The target is a bacterial D-aminoacyl-tRNA deacylase.

Target sequence: MRVLLQKVSSASVRVESEGALPESVGFNARPETERSIGAGLVLFVGVQDADDEADVRWMAKKVAQMRIFADSADEDGAGKAGRMNRSVLDVGGSVLSVSQFTLYANIRRGNRPSFVEAGEPEHAREIWEMFGRVLRDEYGLRVVSGVFGAHMDVALVNDGPVTIWLDSAAR

Starting binder: GRRVLEVYFHTPDEAKAEAYKPNDRIRAMGRSYRIKSVNILEAIDPYGEEIYLVTITAIEEDS

Predicted complex (target, then binder):
């Protein structure tokens, strides 16, 4: 299971892009088709056939507890404001979770990326949905998600930037 | 400083993939942006079908 984690000041996903696209990408739609977060994390989530609940739980723990948010000045006056000592849980941040098959690129033959080695779609959907449930139900995070297999536009504003690559196979 | 917006989408539709140009204006999350760059990558999706991967970078406009 692979996650590209992006710390954001804001992000949105628009499902089922409607209307003219020449001036904008997925942003002329009314708010009812847009799912958004303020400060928090965008998670681009890739799944392979070997992934199971153990991969999901390992990844959810890493995402929820990673210390990549700025610390407050401490009460003792020895604080290091701007150090990353807090998790998304500690700061009450939100998560935008999007299924992303492009994290399993194959370019071993030619230079055009192929994603046919990504996990089977039904298994990938099940693992991705479980990941969202663990984050929300076991860690208490506000999880905003895309729709698996839908046409989606993802927009984000980096905060940092802080970009972290996670792979449960490399644990 | 001005916010930098990143937009990601993919589509099998070439016309949709090519719809956005540098200097086009877009709105996102209540703000206006001007497109700085558009990158289009031809790829093969998990079903073995041709797809376009589109990445847009845009800079916030003062309004």
């Amino acid at each position: 299971m692979r996650v590209l984690l992006q710390k954001v000041s804001s992000a949105s996903v628009r499902v089922e892009s409607e209307g003219a696209l020449p001036e904008s990408v997925g942003f002329n739609a009314r708010p009812e088709t847009e799912r958004s977060i303020g400060a928090g994390l965008v998670l681009f989530v890739g799944v392979q056939d070997a992934d199971d609940e153990a991969d999901v739980r390992w990844m959810a723990k890493k995402v929820a507890q990673m210390r990549i948010f700025a610390d407050s000045a401490d009460e003792d006056g020895a604080g290091k404001a701007g150090r990353m000592n807090r998790s998304v849980l500690d700061v009450g941040g939100s998560v935008l979770s999007v299924s992303q098959f492009t994290l399993y690129a194959n370019i071993r033959r030619g230079n055009r990326p192929s994603f046919v080695e990504a996990g089977e779609p039904e298994h990938a959907r099940e693992i991705w949905e479980m990941f969202g449930r663990v984050l929300r139900d076991e860690y208490g995070l506000r999880v905003v998600s895309g729709v698996f297999g839908a046409h989606m536009d993802v927009a984000l504003v980096n905060d940092g930037p802080v970009t972290i690559w996670l792979d449960s196979a490399a644990r | 400083g001005r916010r930098v917006l990143e937009v990601y989408f993919h589509t099998p539709d070439e016309a949709k993939a090519e719809a956005y140009k540098p200097n086009d204006r877009i709105r996102a999350m209540g703000r206006s942006y001007r497109i700085k760059s558009v990158n289009i990558l031809e790829a093969i999706d998990p079903y073995g079908e041709e797809i376009y991967l589109v990445t847009i970078t845009a800079i916030e406009e003062d309004s």

All structures here are generated by computer, and every effect on binding is a prediction from those models rather than a measurement.

The first candidate, p.Asp45Asn, is predicted to leave binding about the same. Both side chains rest against target Phe101 from the binder's third strand. They are nearly identical in shape, so the charge appears to matter little here. The starting design remains the reference.

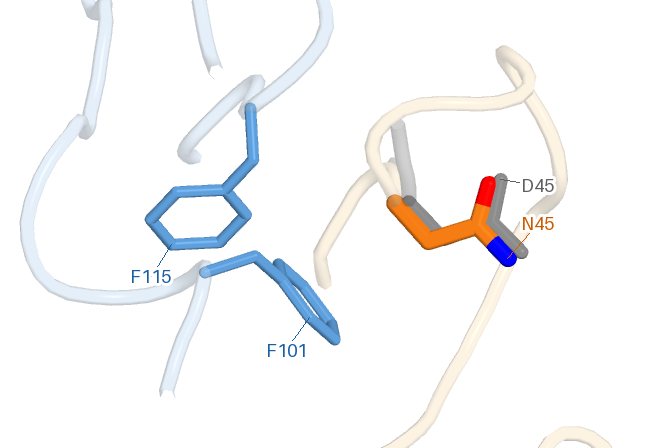
Position 45 with p.Asp45Asn near target Phe101 and Phe115, with the old side chain gray, the new one orange and target residues blue. Here and below, any dashes link polar atoms that lie close in one sampled model; only those that persist from model to model count as bonds in the text.

Combining p.Val4Tyr, p.His10Phe and p.Met29Gln is predicted to weaken binding greatly. In the reference, binder Val4 only grazes the target, His10 lies against target Phe101, and Met29 covers target Ser10, Ala11, Ser12 and Ala155. The candidate cannot be placed reliably on the target, so there are no new contacts to compare and no single mutation to blame. All three are dropped.

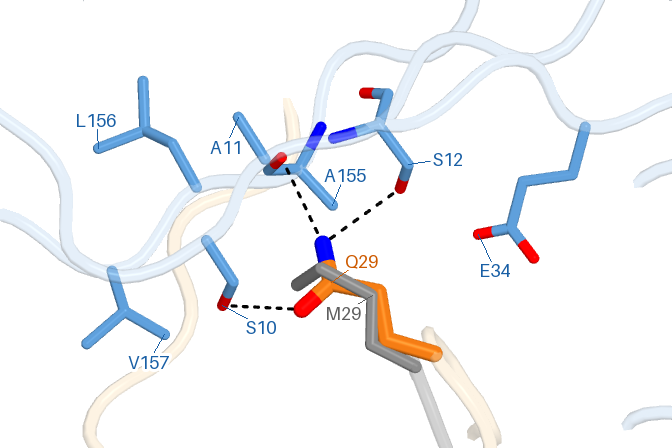
The p.Met29Gln site beside target Ser10, Ala11, Ser12 and Ala155.

With p.Val7Ala, predicted binding is essentially unchanged. This position in the binder's first strand still touches target Phe27 and Ala155 as alanine. Binder Leu5, Phe9 and Tyr20 pick up contacts nearby, while binder Glu6 loses its hydrogen bond to target Asn158. These shifts may roughly cancel, and Val7 stays.

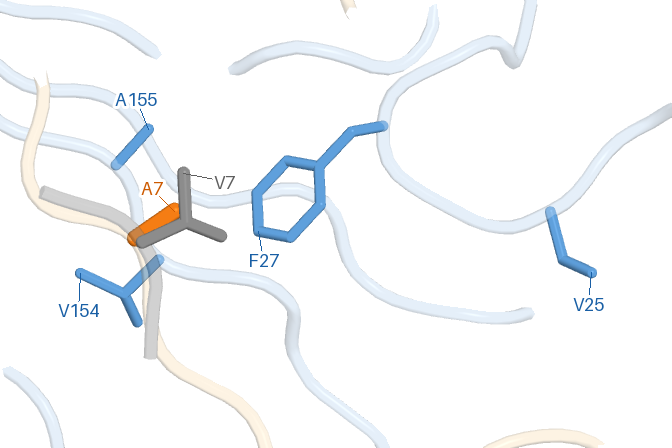
The p.Val7Ala site with target Phe27 and Ala155.

Together, p.Ala19Ile, p.Tyr20Phe and p.Glu42Arg are predicted to strengthen binding. Binder Tyr20 hardly reaches the target, whereas Phe20 settles against target Val25, Gly26 and Phe27, a surface that plausibly suits a ring without a hydroxyl. The other changes look unhelpful on paper: helix position 19 loses its contact with target Leu21, and position 42 trades a salt bridge to target Arg112 for a like charge beside it. The credit cannot be divided from this candidate alone, and all three enter the reference.

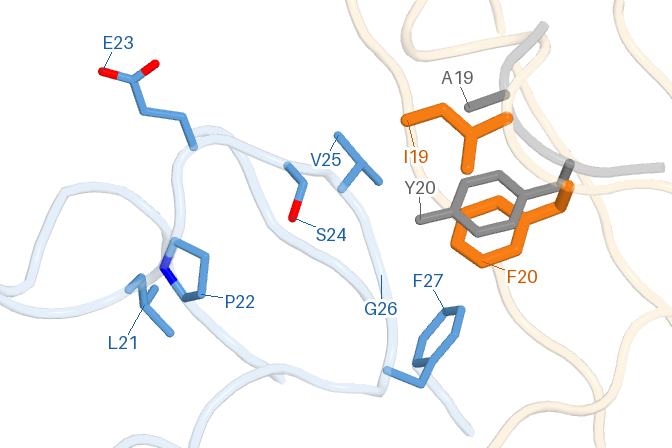
The p.Tyr20Phe and p.Ala19Ile sites along the target stretch from Leu21 to Phe27.

The set p.Glu6Pro, p.Ala43Arg, p.Pro46Ala and p.Glu50Lys is predicted to weaken binding severely, and is discarded. No trustworthy bound arrangement emerges, so any explanation rests on the old contacts. Binder Glu6 pairs its backbone with target Leu156, and proline lacks the amide hydrogen used in strand pairing. Binder Ala43 and Pro46 both lie against target Phe115, and Lys50 reverses the charge that pairs with target Arg112. Any of these could contribute.

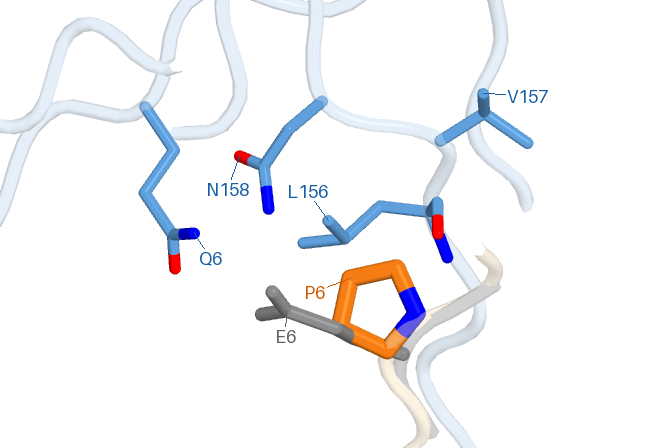
The p.Glu6Pro variant overlaid on the earlier design's pose, near target Gln6, Leu156, Val157 and Asn158.

A candidate carrying p.Tyr8His, p.Phe9Ile, p.His10Ser and p.Asp45Asn is predicted to strengthen binding. Binder His8 gives up the tyrosine's contact with target Leu156 but keeps the one with Phe44 and the backbone hydrogen bond to Val154. Binder Ile9 stays against target Asp153, and Asn45 against Phe101. Binder Ser10 leaves target Phe101 and forms a backbone hydrogen bond with Met152, extending the strand pairing.

Nearby, binder Thr11 gains a hydrogen bond to target Glu16, and binder Lys16 a salt bridge to target Asp153, though the third and fourth strands lose some packing. Smaller side chains may let the first strand lie closer along the target, but none is tested separately. This becomes the reference.

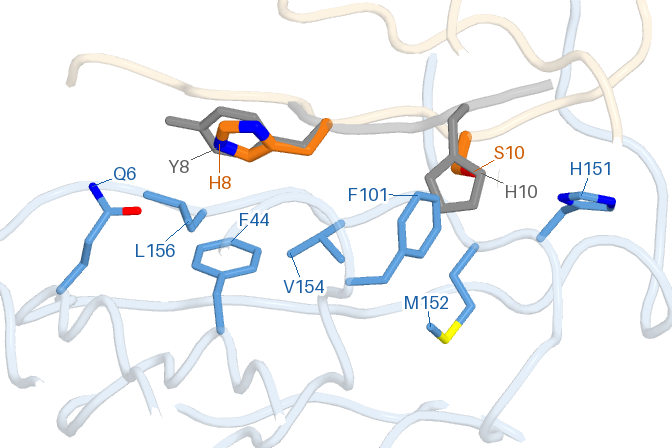
The p.Tyr8His and p.His10Ser sites with target Phe44, Phe101, Met152 and Val154.

On its own, p.Leu5Ala is predicted to weaken binding sharply. Binder Leu5 only brushes target Ala155, Leu156 and Val157, and alanine still brushes the latter two, so the contacts do not explain a loss this large. The leucine may support the binder's own fold and hold the first strand in place. It is retained.

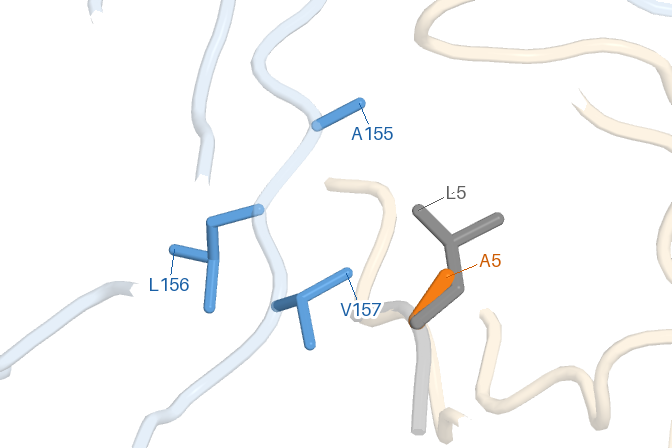
The p.Leu5Ala site opposite target Ala155, Leu156 and Val157.

The mutation p.Met29Gly is predicted to weaken binding. From a binder loop, the methionine spreads over target Ser10, Ala11, Ser12, Ala155 and Leu156, while glycine makes no lasting contact. Uncovering that strand surface is the likely cost, perhaps along with a floppier loop. Met29 stays.

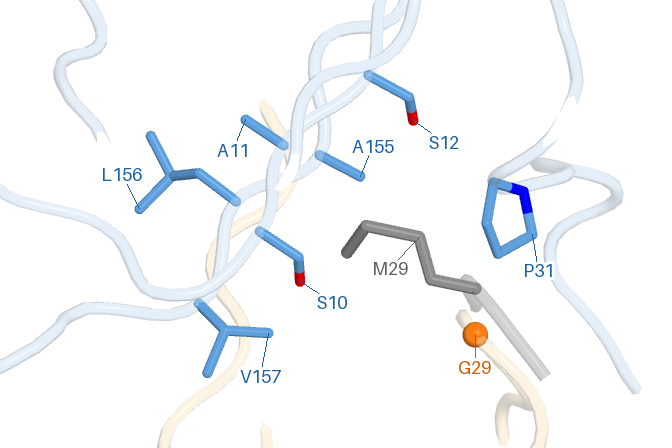
The p.Met29Gly site facing target Ser10, Ala11, Ser12, Ala155 and Leu156.

Introducing p.Lys16Tyr, p.Asn45Ile, p.Pro46Leu and p.Tyr47Met together is predicted to weaken binding. Binder Lys16 forms salt bridges with target Glu16 and Asp153, which tyrosine replaces with packing and with hydrogen bonds to target Arg14 and Asp153. Binder Ile45 still meets target Phe101. Binder Leu46 moves from target Phe101 and Phe115 to Pro121, which residue 47 no longer touches. Losing the charge pairing is one plausible cause among several, and the reference is unchanged.

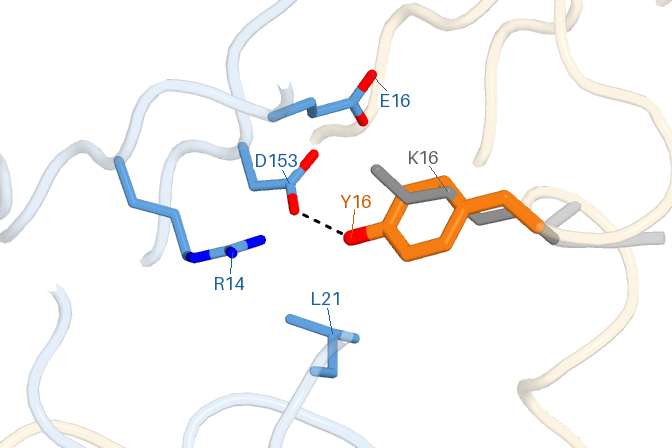
The p.Lys16Tyr site with target Arg14, Glu16, Leu21 and Asp153.

Next comes p.Ala28Phe, which is predicted to strengthen binding. Alanine in the binder's second strand scarcely meets the target, but the phenyl ring reaches target Ala11, Ser12, Phe27, Ala155 and Val157. It takes over part of the area held by binder Met29, which loses contact with target Ala11, Ala155 and Leu156. A large, rigid side chain seems to cover this mostly nonpolar patch more fully, and Phe28 joins the reference.

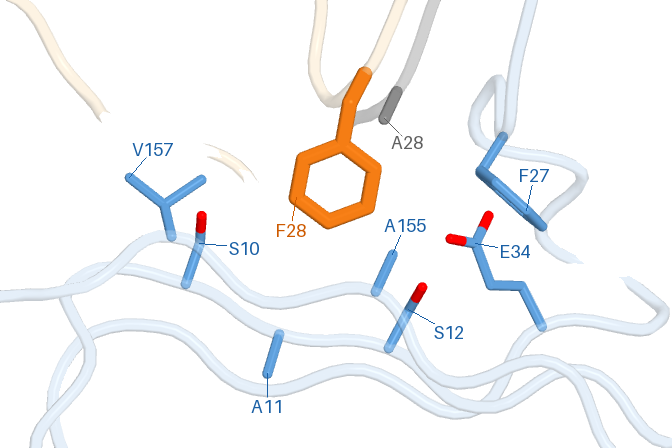
The p.Ala28Phe site among target Ala11, Ser12, Phe27, Ala155 and Val157.

Predicted binding holds about level with p.Tyr47Trp. The tryptophan keeps this binder loop's contact with target Pro121 and adds Phe148 and Gly149. Touching more residues evidently does not guarantee a gain, and Tyr47 is kept.

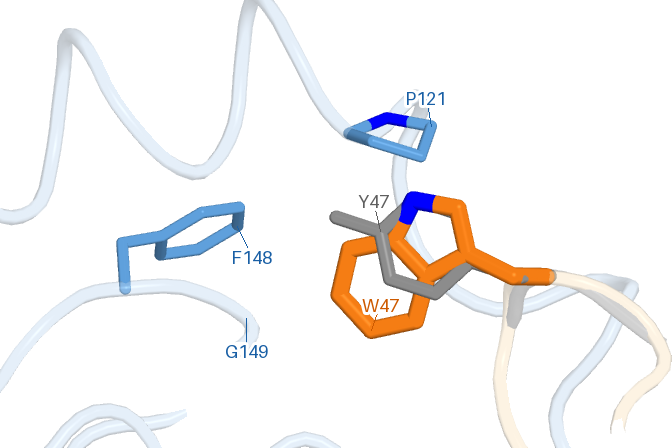
The p.Tyr47Trp site near target Pro121, Phe148 and Gly149.

The candidate with p.Val7Trp is predicted to weaken binding. Tryptophan keeps the contacts with target Phe27 and Ala155 and extends to Asp153, but binder Lys16 loses its salt bridge to that aspartate. Since alanine and valine perform alike here, the position seems to need little bulk, and a large ring may crowd the neighboring charge pair. Val7 remains.

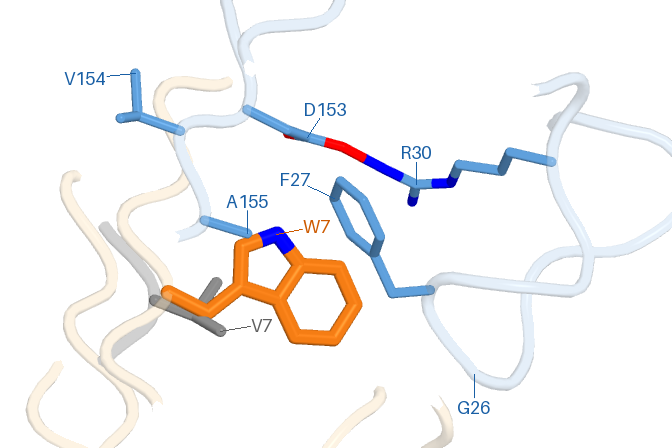
The p.Val7Trp site with target Phe27, Asp153 and Ala155.

Reverting with p.Asn45Asp makes no appreciable difference to predicted binding. The contact with target Phe101 persists, while binder Ser10 gains a hydrogen bond to the backbone of target Met152 and binder Glu6 loses one to target Gln6. The swap is neutral in both directions, suggesting that the earlier group's gain comes from positions 8 to 10. The reference keeps Asn45.

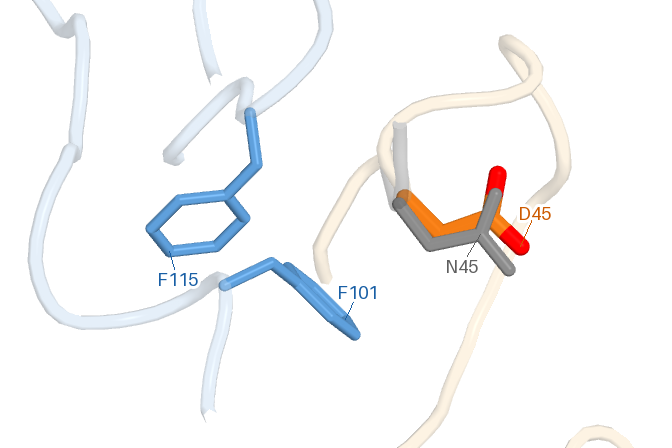
The p.Asn45Asp site beside target Phe101 and Phe115.

Made alone, p.Pro46Leu is predicted to strengthen binding. Proline in this binder loop touches target Phe101 and Phe115. Leucine lets go of Phe115 but reaches Ala118, Pro121 and Phe148 while holding Phe101, apparently filling a hydrophobic hollow. In the earlier group it meets only Pro121, so its fit probably depends on the surrounding binder residues. Leu46 is carried forward.

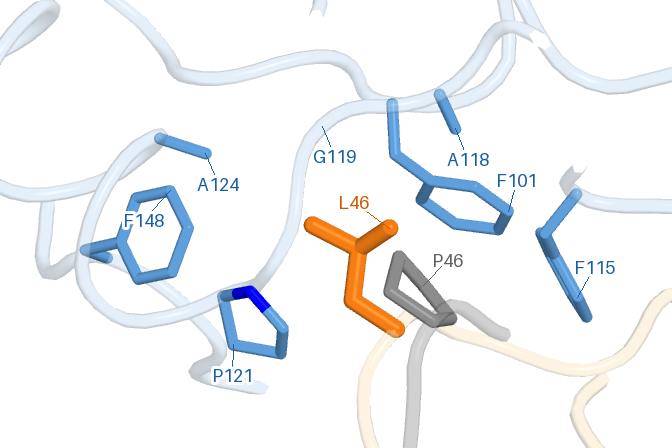
The p.Pro46Leu site among target Phe101, Phe115, Ala118, Pro121 and Phe148.

Restoring three starting residues through p.Ile19Ala, p.Arg42Glu and p.Leu46Pro is predicted to weaken binding. Position 19 has little contact either way. Binder Glu42 and Glu50 regain salt bridges to target Arg112, and binder Ile44 pairs its backbone with target Pro113 and Phe115. However, Pro46 gives up target Ala118, Pro121 and Phe148. That lost packing fits the preceding result, though it need not be the whole cause. The reference stands.

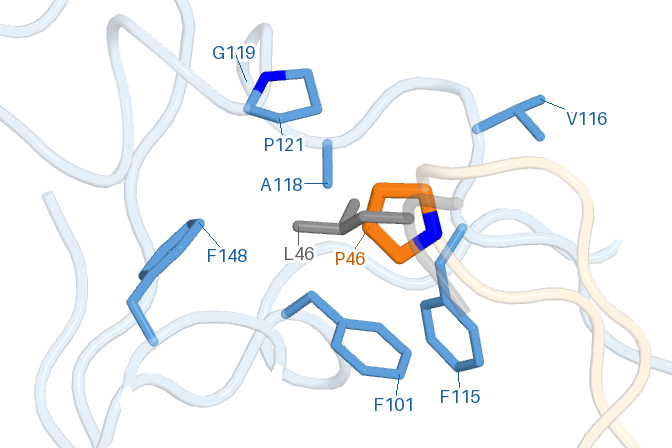
The p.Leu46Pro site with target Phe101, Phe115, Ala118, Pro121 and Phe148.

By itself, p.Arg42Glu is predicted to weaken binding. Binder Arg42 has no persistent target contact, whereas glutamate forms a salt bridge with target Arg112, and the Glu50 salt bridge and Ile44 backbone bonds also return. Meanwhile, binder Leu46 loses target Phe148, and binder Glu49 loses its hydrogen bond to target His151. Attraction to Arg112 may draw this end of the binder away from more valuable contacts. Arg42 stays.

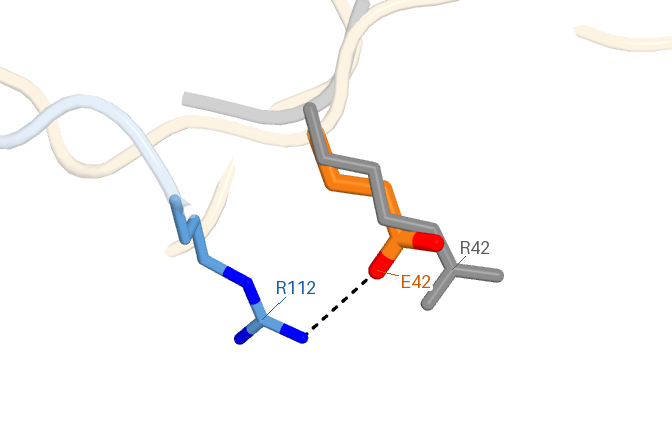
The p.Arg42Glu site next to target Arg112.

The combination of p.Ile44Leu, p.Asn45Val and p.Gly48Gln is predicted to weaken binding substantially and is not kept. Binder Leu44 exchanges packing on target Phe115 for backbone hydrogen bonds with Pro113 and Phe115. Binder Val45 still touches target Phe101, and position 48 stays clear of the target. Binder Leu46 loses target Phe101 and Phe148, Glu49 loses target His151, and Arg42 ends up near the like-charged target Arg112. Replacing the glycine could strain the turn, but the individual effects are unresolved.

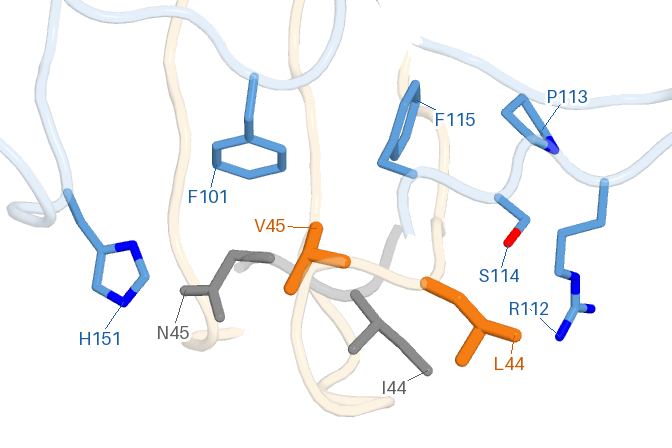
The p.Ile44Leu and p.Asn45Val sites with target Phe101, Arg112, Pro113, Phe115 and His151.

The best design overall is the reference established by p.Pro46Leu, and it is predicted to bind far more strongly than the start. It also carries p.Tyr8His, p.Phe9Ile, p.His10Ser, p.Ala19Ile, p.Tyr20Phe, p.Ala28Phe, p.Glu42Arg and p.Asp45Asn.

Final binder: GRRVLEVHISTPDEAKAEIFKPNDRIRFMGRSYRIKSVNILRAINLYGEEIYLVTITAIEEDS

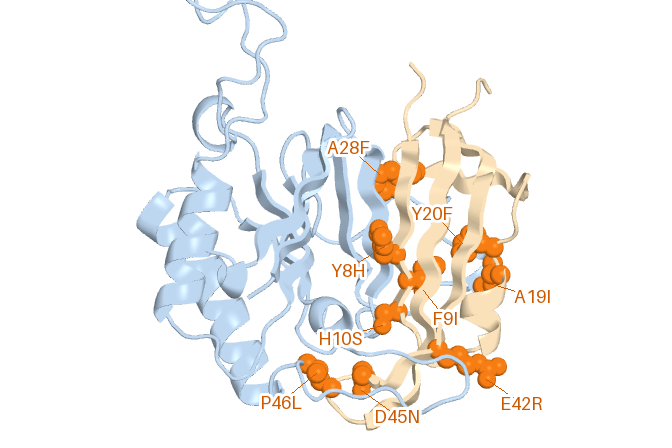
The whole final complex, with the target pale blue, the binder pale orange and side chains that differ from the start as orange spheres.

For this target, the predictions favor a binder strand that pairs through positions 4, 6, 8 and 10 with the backbone of target Asn158, Leu156, Val154 and Met152. That strand does well with Leu5, a small side chain at 7, and the His8, Ile9 and Ser10 combination. Beside it, binder Lys16 supplies a positive charge for target Glu16 and Asp153.

Hydrophobic packing is favored on both flanks. On one, an aromatic ring at binder position 28 covers target Ala11, Phe27, Ala155 and Val157, with Met29 and Phe20 nearby. On the other, leucine at 46 sits among target Phe101, Ala118, Pro121 and Phe148. Position 45 accepts asparagine or aspartate, and 47 accepts tyrosine or tryptophan.

The predictions argue against trimming binder Leu5 or Met29, placing tryptophan at 7, or using glutamate at 42, and proline within the pairing strand is suspect. Above all, they disfavor gaining salt bridges or backbone bonds around target Arg112 to Phe115 at the expense of contacts with target Phe148 and His151.